# Nanobody substitutions against a KaiB domain-containing protein

The target was a KaiB domain-containing protein from Burkholderiaceae: MLVLRLYVTGNTHRSTRAVENARRLLESVAAGRFKLEVIDIYLHPEAAIAAQIIAAPTLVKLNPGPLRRVIGDLSDSDKVIAALGLNALERFFSKP

The starting nanobody, numbered sequentially along its chain: EVQLVESGGGLVQAGGSLRLSCVASGITISNDFMAWYRQPPGNERDWVATIYDGDADYADSVKGRFTVSRDNAKNTLYLQMNSLEPEDTATYYCWDYDKGIWGQGTLVTVSS

Predicted starting complex, target first:
Amino acid sequence: MLVLRLYVTGNTHRSTRAVENARRLLESVAAGRFKLEVIDIYLHPEAAIAAQIIAAPTLVKLNPGPLRRVIGDLSDSDKVIAALGLNALERFFSKP
Amino acid sequence: EVQLVESGGGLVQAGGSLRLSCVASGITISNDFMAWYRQPPGNERDWVATIYDGDADYADSVKGRFTVSRDNAKNTLYLQMNSLEPEDTATYYCWDYDKGIWGQGTLVTVSS
């Protein structure tokens, strides 16, 4: 199961765009076989501290390891895929 | 005080087994996203295993040999390491992502 968390700052246009971009990308590459949790760091500042989030939006791939992250509105799908190490997606969706 | 404390490391011959423990104090680790990492001498920390929501995943180099598990009643994360190889020599760290806490590490040395 691909598990990700997206850290945002409230309802800003940048945060909303990041959520939309993340969801579109994950539906395209994972075909509904992913978990995406959106965390508003204004409501949960302790979660941002624990995860060492230094900027928002930040998308973190939690599972499979190793942990990877990418900062920004996530508009460049190829950059996000490379940063999170999603290039080997067939292993996660085509269990050997 | 909030901490994770690893134990169970030591010197073992190739082919042997060890079980590492990570005991949590001051926090409850049940349902947390937790992982084992290891740092070979002179190298970066490498991911070993993850446990979350009853699922586990492993690095290719340890798959089939290592097993991560959690005992919520004892507030403890485990790593069972079988068929150990010299390349498994490292300091092993327990990590709780949800709490943002690393353990201090326990040294595992595998001799040929």

All structures and effects on binding described here came from a prediction model rather than from measurement.

## The CDRs around target R5 and L62

The first variant was F33W/Y97K, and with it the binder's predicted hold on the target loosened sharply. In the starting design, F33 in CDR1 lay against target L62 and N63. Y97 in CDR3 touched target R5, A51, L62 and L67 and hydrogen-bonded to target Y7. The variant could not be placed reliably. Lysine probably suited that largely nonpolar patch poorly, though the bulkier tryptophan may also have contributed.

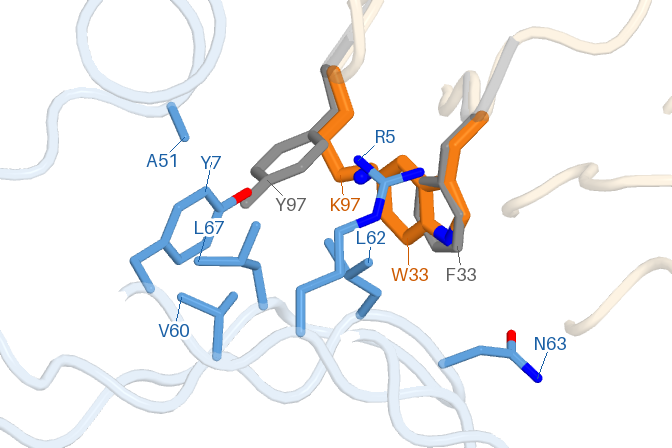
F33W/Y97K overlaid on the earlier pose near target R5, L62 and L67, with old side chains gray, new ones orange and target residues blue. Each close-up shows one of several predicted models, with close polar atoms joined by dashes; the text counts only contacts that most of the models share.

The model said T50H/Y52Q, both in CDR2, greatly weakened the interface. T50 had only grazed target N63 and G65, while Y52 rested on target V3. No dependable binding mode emerged, perhaps because histidine needed more room or glutamine could not replace the ring.

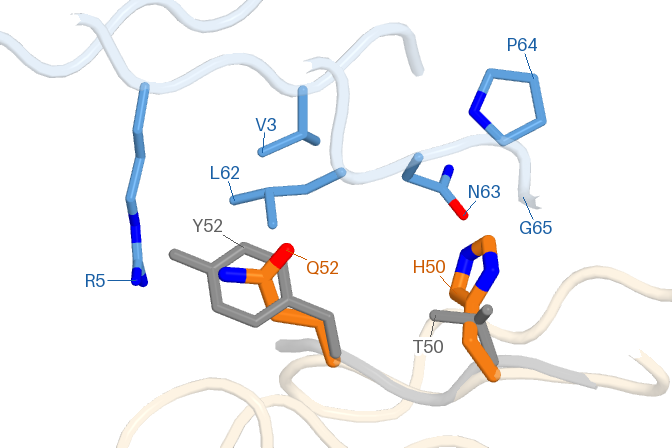
T50H/Y52Q overlaid on the earlier pose, near target V3, N63 and G65.

In the D57N/D98Y variant, predicted recognition of the target was much poorer. D57 in CDR2 had brushed target N63 and P64, and D98 in CDR3 had formed a salt bridge with target R5. Both negative charges were now gone, and the placement was uncertain. Losing the salt bridge seemed the likelier cause, but it was not tested alone.

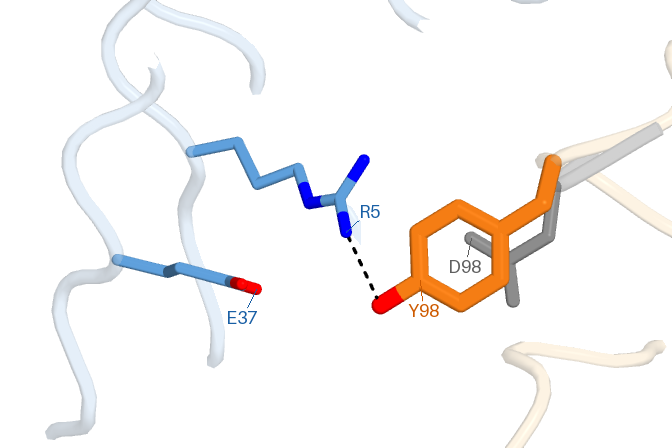
D98Y beside target R5 and E37.

Per the model, binding after Y97H/K99G moved downward from the running best, still the starting design. In CDR3, H97 kept target L62 and L67 but lost R5, A51 and the hydrogen bond to Y7. G99 skimmed target A50 just as lysine had, and binder Y52 picked up target M1. The smaller, more polar histidine probably covered the patch less well.

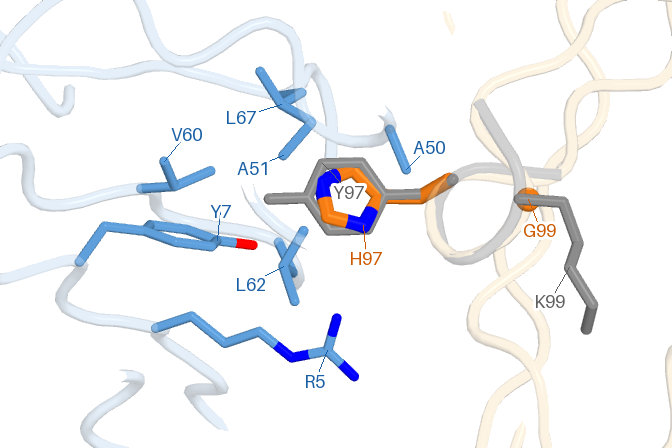
Y97H/K99G with target Y7, A50, A51, L62 and L67.

With D98G/G100L in CDR3, the binder's computed hold loosened drastically. Glycine could not keep the salt bridge from position 98 to target R5, and leucine added bulk where G100 had just reached target A50. Either might explain why the model could not settle on a complex.

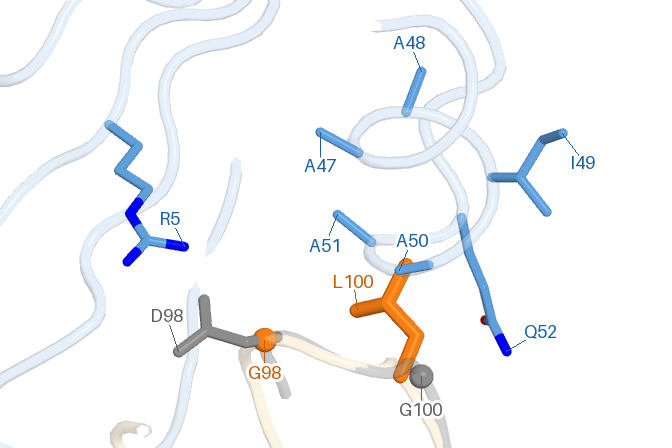
D98G/G100L overlaid on the earlier pose, near target R5 and A50.

The model said F33Y/Y97F strengthened the interface. Y33 kept its contact with target L62, traded N63 for L67 and gained a hydrogen bond to the L62 backbone. F97 stayed on target A51, L62 and L67 but gave up R5 and the bond to Y7. Binder Y52 now hydrogen-bonded to target R5.

In effect, a hydroxyl had moved from one ring to the other, plausibly to a more useful spot, although neither substitution could be credited alone. This variant became the running best, and both substitutions were carried forward.

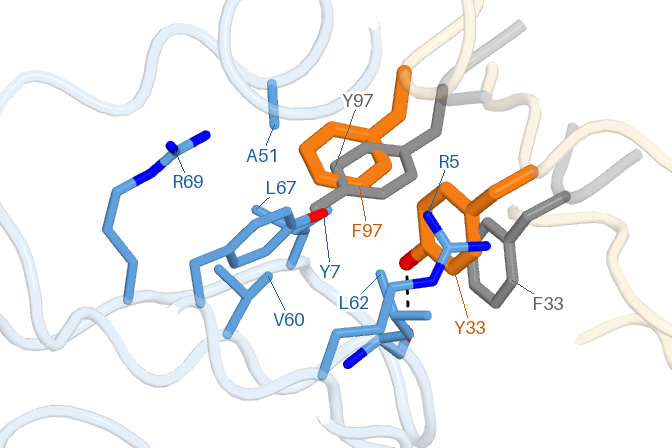
F33Y/Y97F with target R5, Y7, A51, L62 and L67.

## Position 97 and the target's leucines

In the F97Q variant, modelled recognition was far poorer, and no trustworthy pose remained. The phenyl ring had covered target A51, L62 and L67. A flexible, polar amide offers little to such side chains, and this single substitution suggested that the patch needed a nonpolar partner.

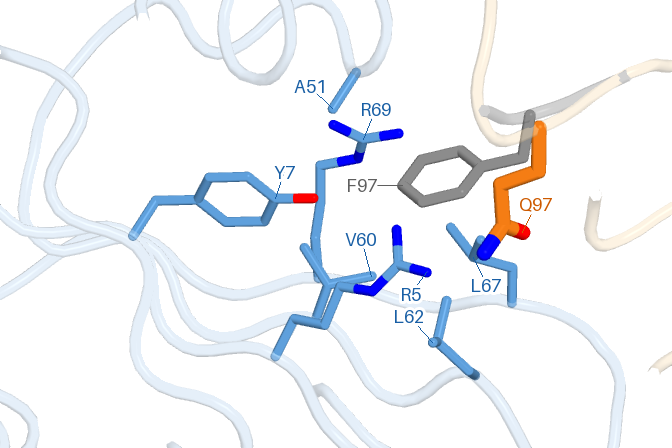
F97Q overlaid on the earlier pose, facing target A51, L62 and L67.

Per the model, D55E/F97Y moved binding downward from the running best. Position 55 in CDR2 had no lasting target contact with either acid. Y97 regained target R5 and the hydrogen bond to Y7. However, binder Y33 lost target L67, Y52 lost its bond to R5, and D57 lost a hydrogen bond it had been making to the target G65 backbone. The restored hydroxyl may have shifted the binder at its neighbors' expense, though D55E could not be ruled out.

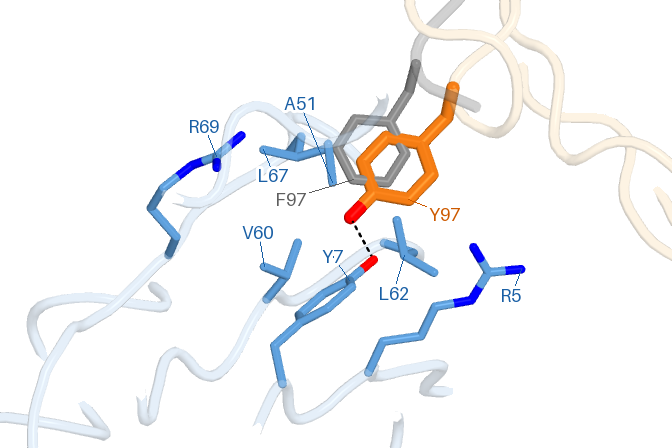
F97Y with target R5, Y7, A51, L62 and L67.

## CDR1 and CDR2 along the target's strands

With Y33T, the binder's predicted hold became much looser, leaving no reliable placement. Threonine has a hydroxyl too, but it was presumably too short to reach the target L62 backbone or to cover L62 and L67 as the ring had.

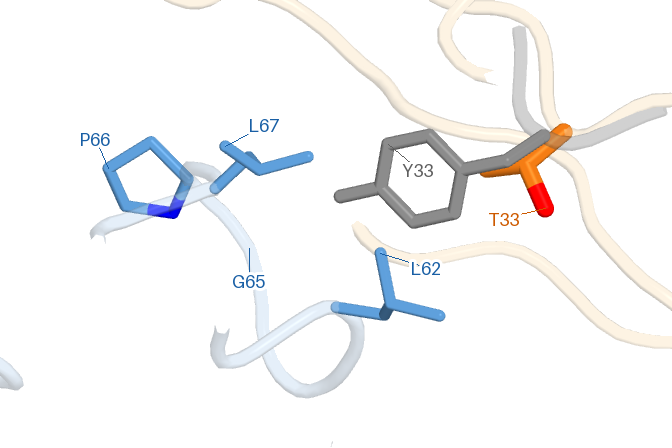
Y33T overlaid on the earlier pose, near target L62 and L67.

The model said D53S in CDR2 left the interface about as strong as before. D53 had formed a salt bridge with target K35, whereas serine made no persistent contact. That charge pair apparently contributed little, as is common when water competes for both partners. The running best kept D53.

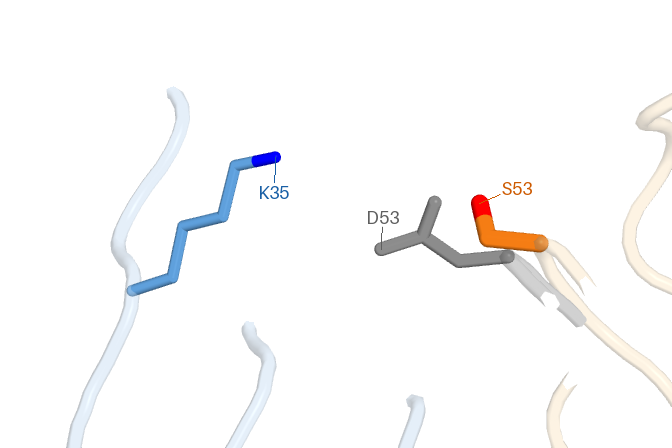
D53S beside target K35.

In the Y33M/Y52V variant, computed recognition was much poorer, and the pose was unresolved. Y33 had bonded to the target L62 backbone, while Y52 had touched target V3 and L62 and bonded to R5. The replacements stayed hydrophobic but lacked the rings and hydroxyls, so nonpolar character alone seemed insufficient for this pair.

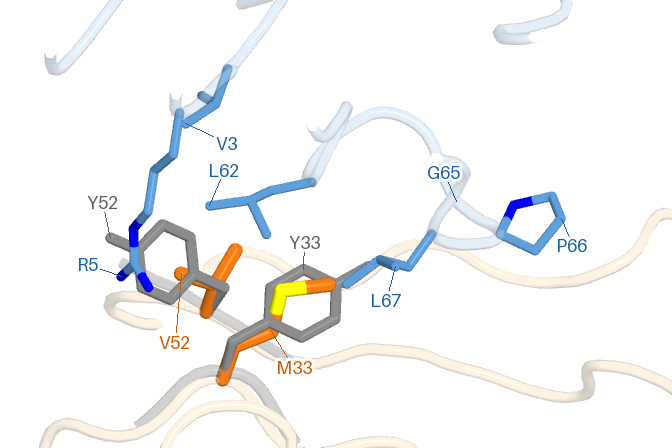
Y33M/Y52V overlaid on the earlier pose, near target V3, R5, L62 and L67.

Per the model, binding after Y33V fell far below the running best. Valine still touched target L62 but lost L67 and the backbone hydrogen bond. The bonds from binder Y52 to target R5 and from D57 to G65 also disappeared. New contacts from binder W47, T50 and Y52, to target P64, N63 and K35 respectively, did not compensate. Y33 may therefore have helped position CDR2 as well.

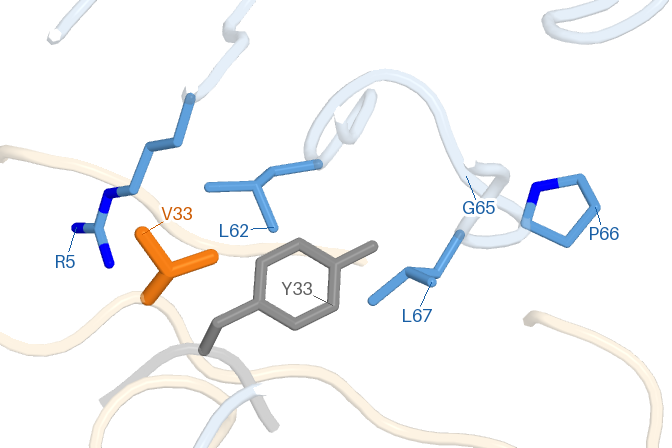
Y33V with target R5, L62, G65 and L67.

With T50E/Y52D, the binder's expected hold loosened severely, and the model found no convincing arrangement. T50 had lightly touched target G65, and Y52 had covered V3 and L62 while bonding to R5. An acid might seem a good match for that arginine, but these substitutions removed a ring and put charges beside mostly uncharged surface, which was probably costly.

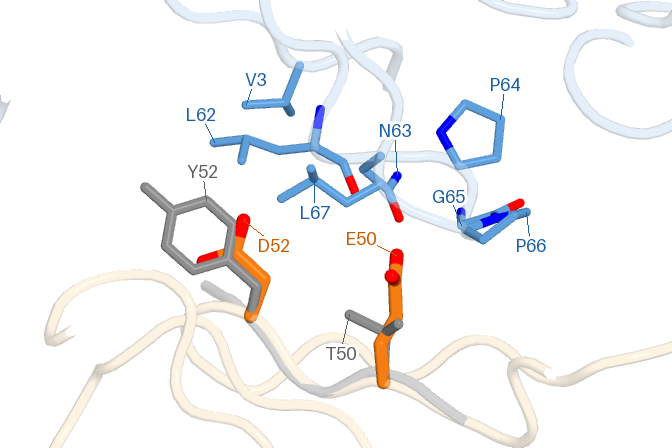
T50E/Y52D overlaid on the earlier pose, near target V3, L62 and G65.

## CDR3 at target L67 and CDR2 near target K35

The model said W95F/F97N in CDR3 weakened the interface a great deal, with the docking left uncertain. W95 and F97 had both pressed against target L67, and F97 also against A51 and L62. The polar amide at 97 echoed F97Q and may have been enough to do the damage, so the effect of a smaller ring at 95 remained unknown.

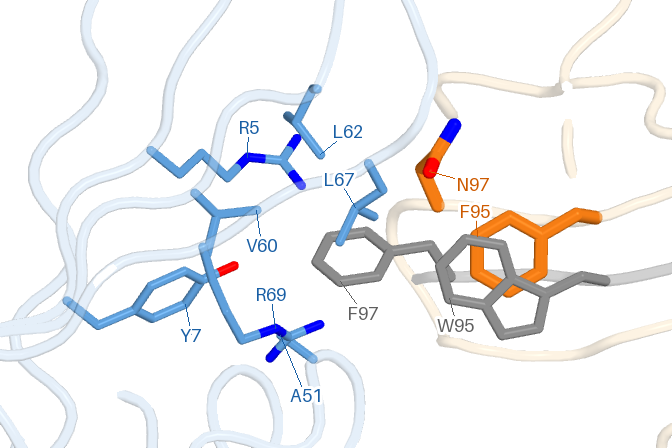
W95F/F97N with target A51, L62 and L67.

In the D53E variant, predicted recognition was better. Glutamate kept the negative charge on a longer side chain, yet it lost the salt bridge to target K35 and had no consistent target contact. The contacts did not explain the gain. D53E joined F33Y/Y97F in the running best.

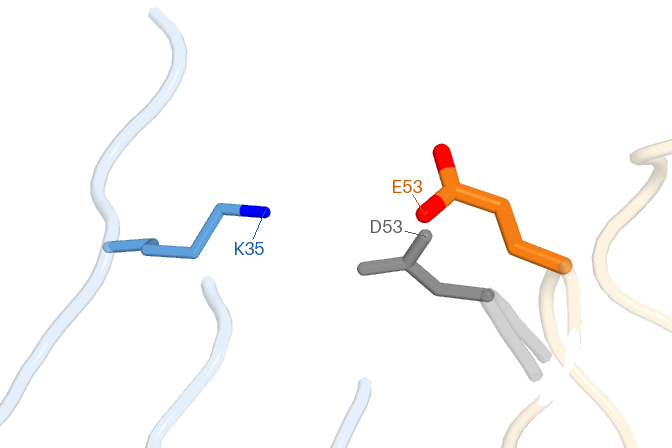
D53E beside target K35.

## Positions 33, 50 and 52 around target L62

Per the model, Y52P/F97Y sent binding steeply downward from the running best, and no pose could be trusted. Proline could not make the hydrogen bond from position 52 to target R5, and it may have distorted CDR2. The substitution at 97 returned a hydroxyl to the ring facing target A51, L62 and L67, as in the weaker D55E/F97Y variant.

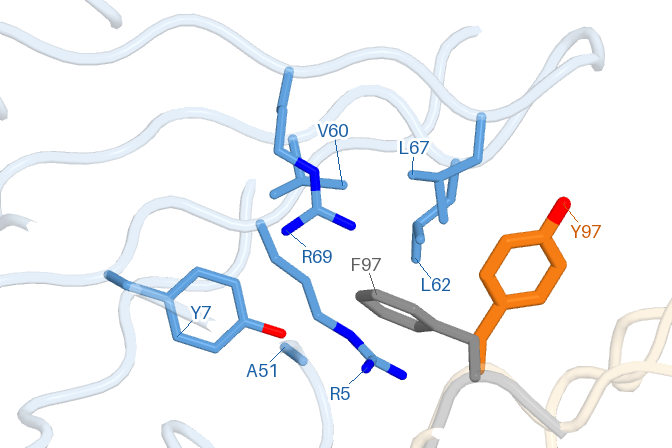
F97Y overlaid on the earlier pose, near target Y7, A51, L62 and L67.

With Y33I, the binder's modelled hold was far looser. Like valine, isoleucine kept target L62 but lost L67 and the backbone bond. Binder Y52 and D57 again lost their hydrogen bonds, while W47 reached target P64 and T50 reached N63. The repeated pattern suggested that a branched aliphatic side chain could not replace tyrosine's reach and hydroxyl.

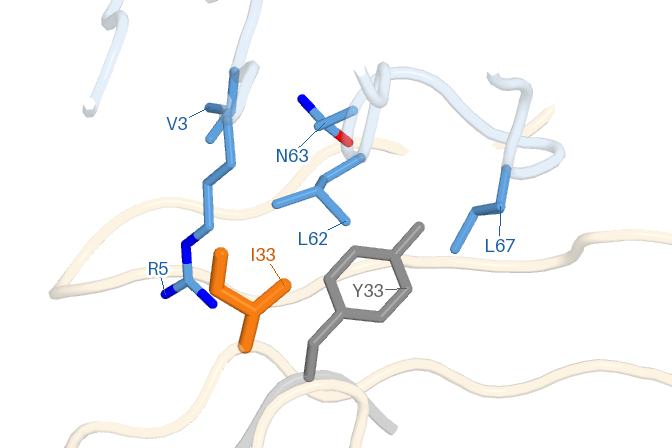
Y33I with target R5, L62, N63 and L67.

The model said Y52W/G100F weakened the interface heavily, and it could not orient the binder with confidence. Tryptophan kept position 52 aromatic but removed the hydroxyl suited to bonding with target R5. Phenylalanine put a large ring where G100 had skimmed target A50. Crowding at either site was possible.

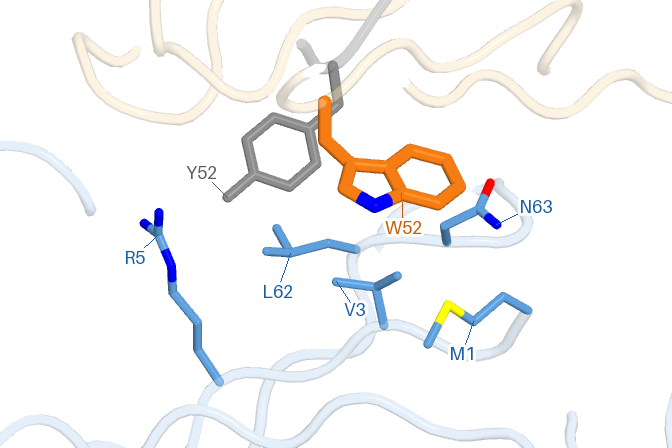
Y52W with target V3, R5 and L62.

In the T50K variant, predicted recognition was far poorer. Threonine had only brushed target N63, whereas lysine hydrogen-bonded to it and lay against G65. The added contacts did not explain the drop. One possibility was the cost of confining a long, charged side chain with no acidic partner.

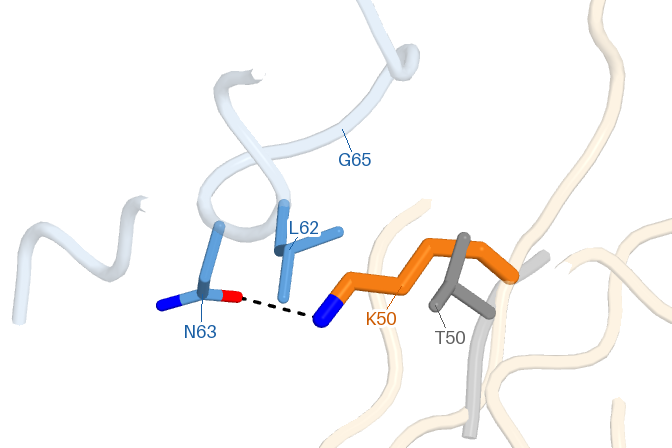
T50K with target L62, N63 and G65.

## The whole interface

The best design overall was F33Y/D53E/Y97F, which had a confidently modelled interface and was predicted to bind far better than the starting nanobody: EVQLVESGGGLVQAGGSLRLSCVASGITISNDYMAWYRQPPGNERDWVATIYEGDADYADSVKGRFTVSRDNAKNTLYLQMNSLEPEDTATYYCWDFDKGIWGQGTLVTVSS

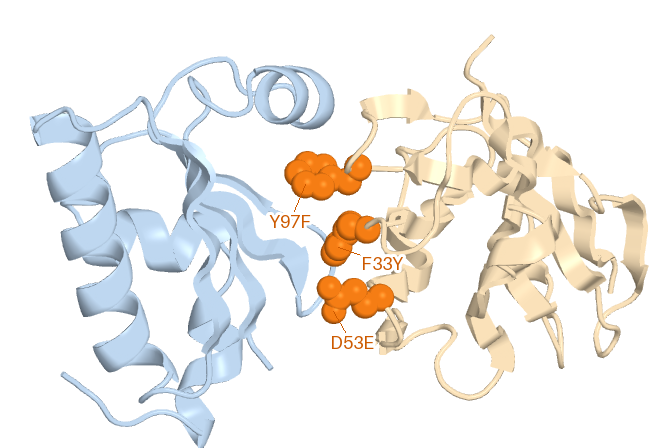
The final complex, with the target pale blue, the binder pale orange and the side chains changed from the start as orange spheres.

The predictions favored aromatic cover for target A51, L62 and L67, supplied by binder Y33, W95 and F97, with framework W47 on target G65 and P66. At 33 they favored tyrosine, whose ring met both leucines and which hydrogen-bonded to the L62 backbone. At 97 they favored phenylalanine, even without the bond to target Y7.

Around that core, the preferred design engaged target R5 through a hydrogen bond from Y52 and a salt bridge from D98, and the target G65 backbone through D57. Those binder positions, like W95, were only changed in pairs, so their individual importance was less certain. Glutamate was favored at 53, and the salt bridge to target K35 appeared dispensable.

The predictions argued against short or aliphatic residues at 33, a polar amide at 97 and lysine at 50. More tentatively, they favored keeping both 50 and 100 small, since every variant that enlarged either was predicted to bind far worse.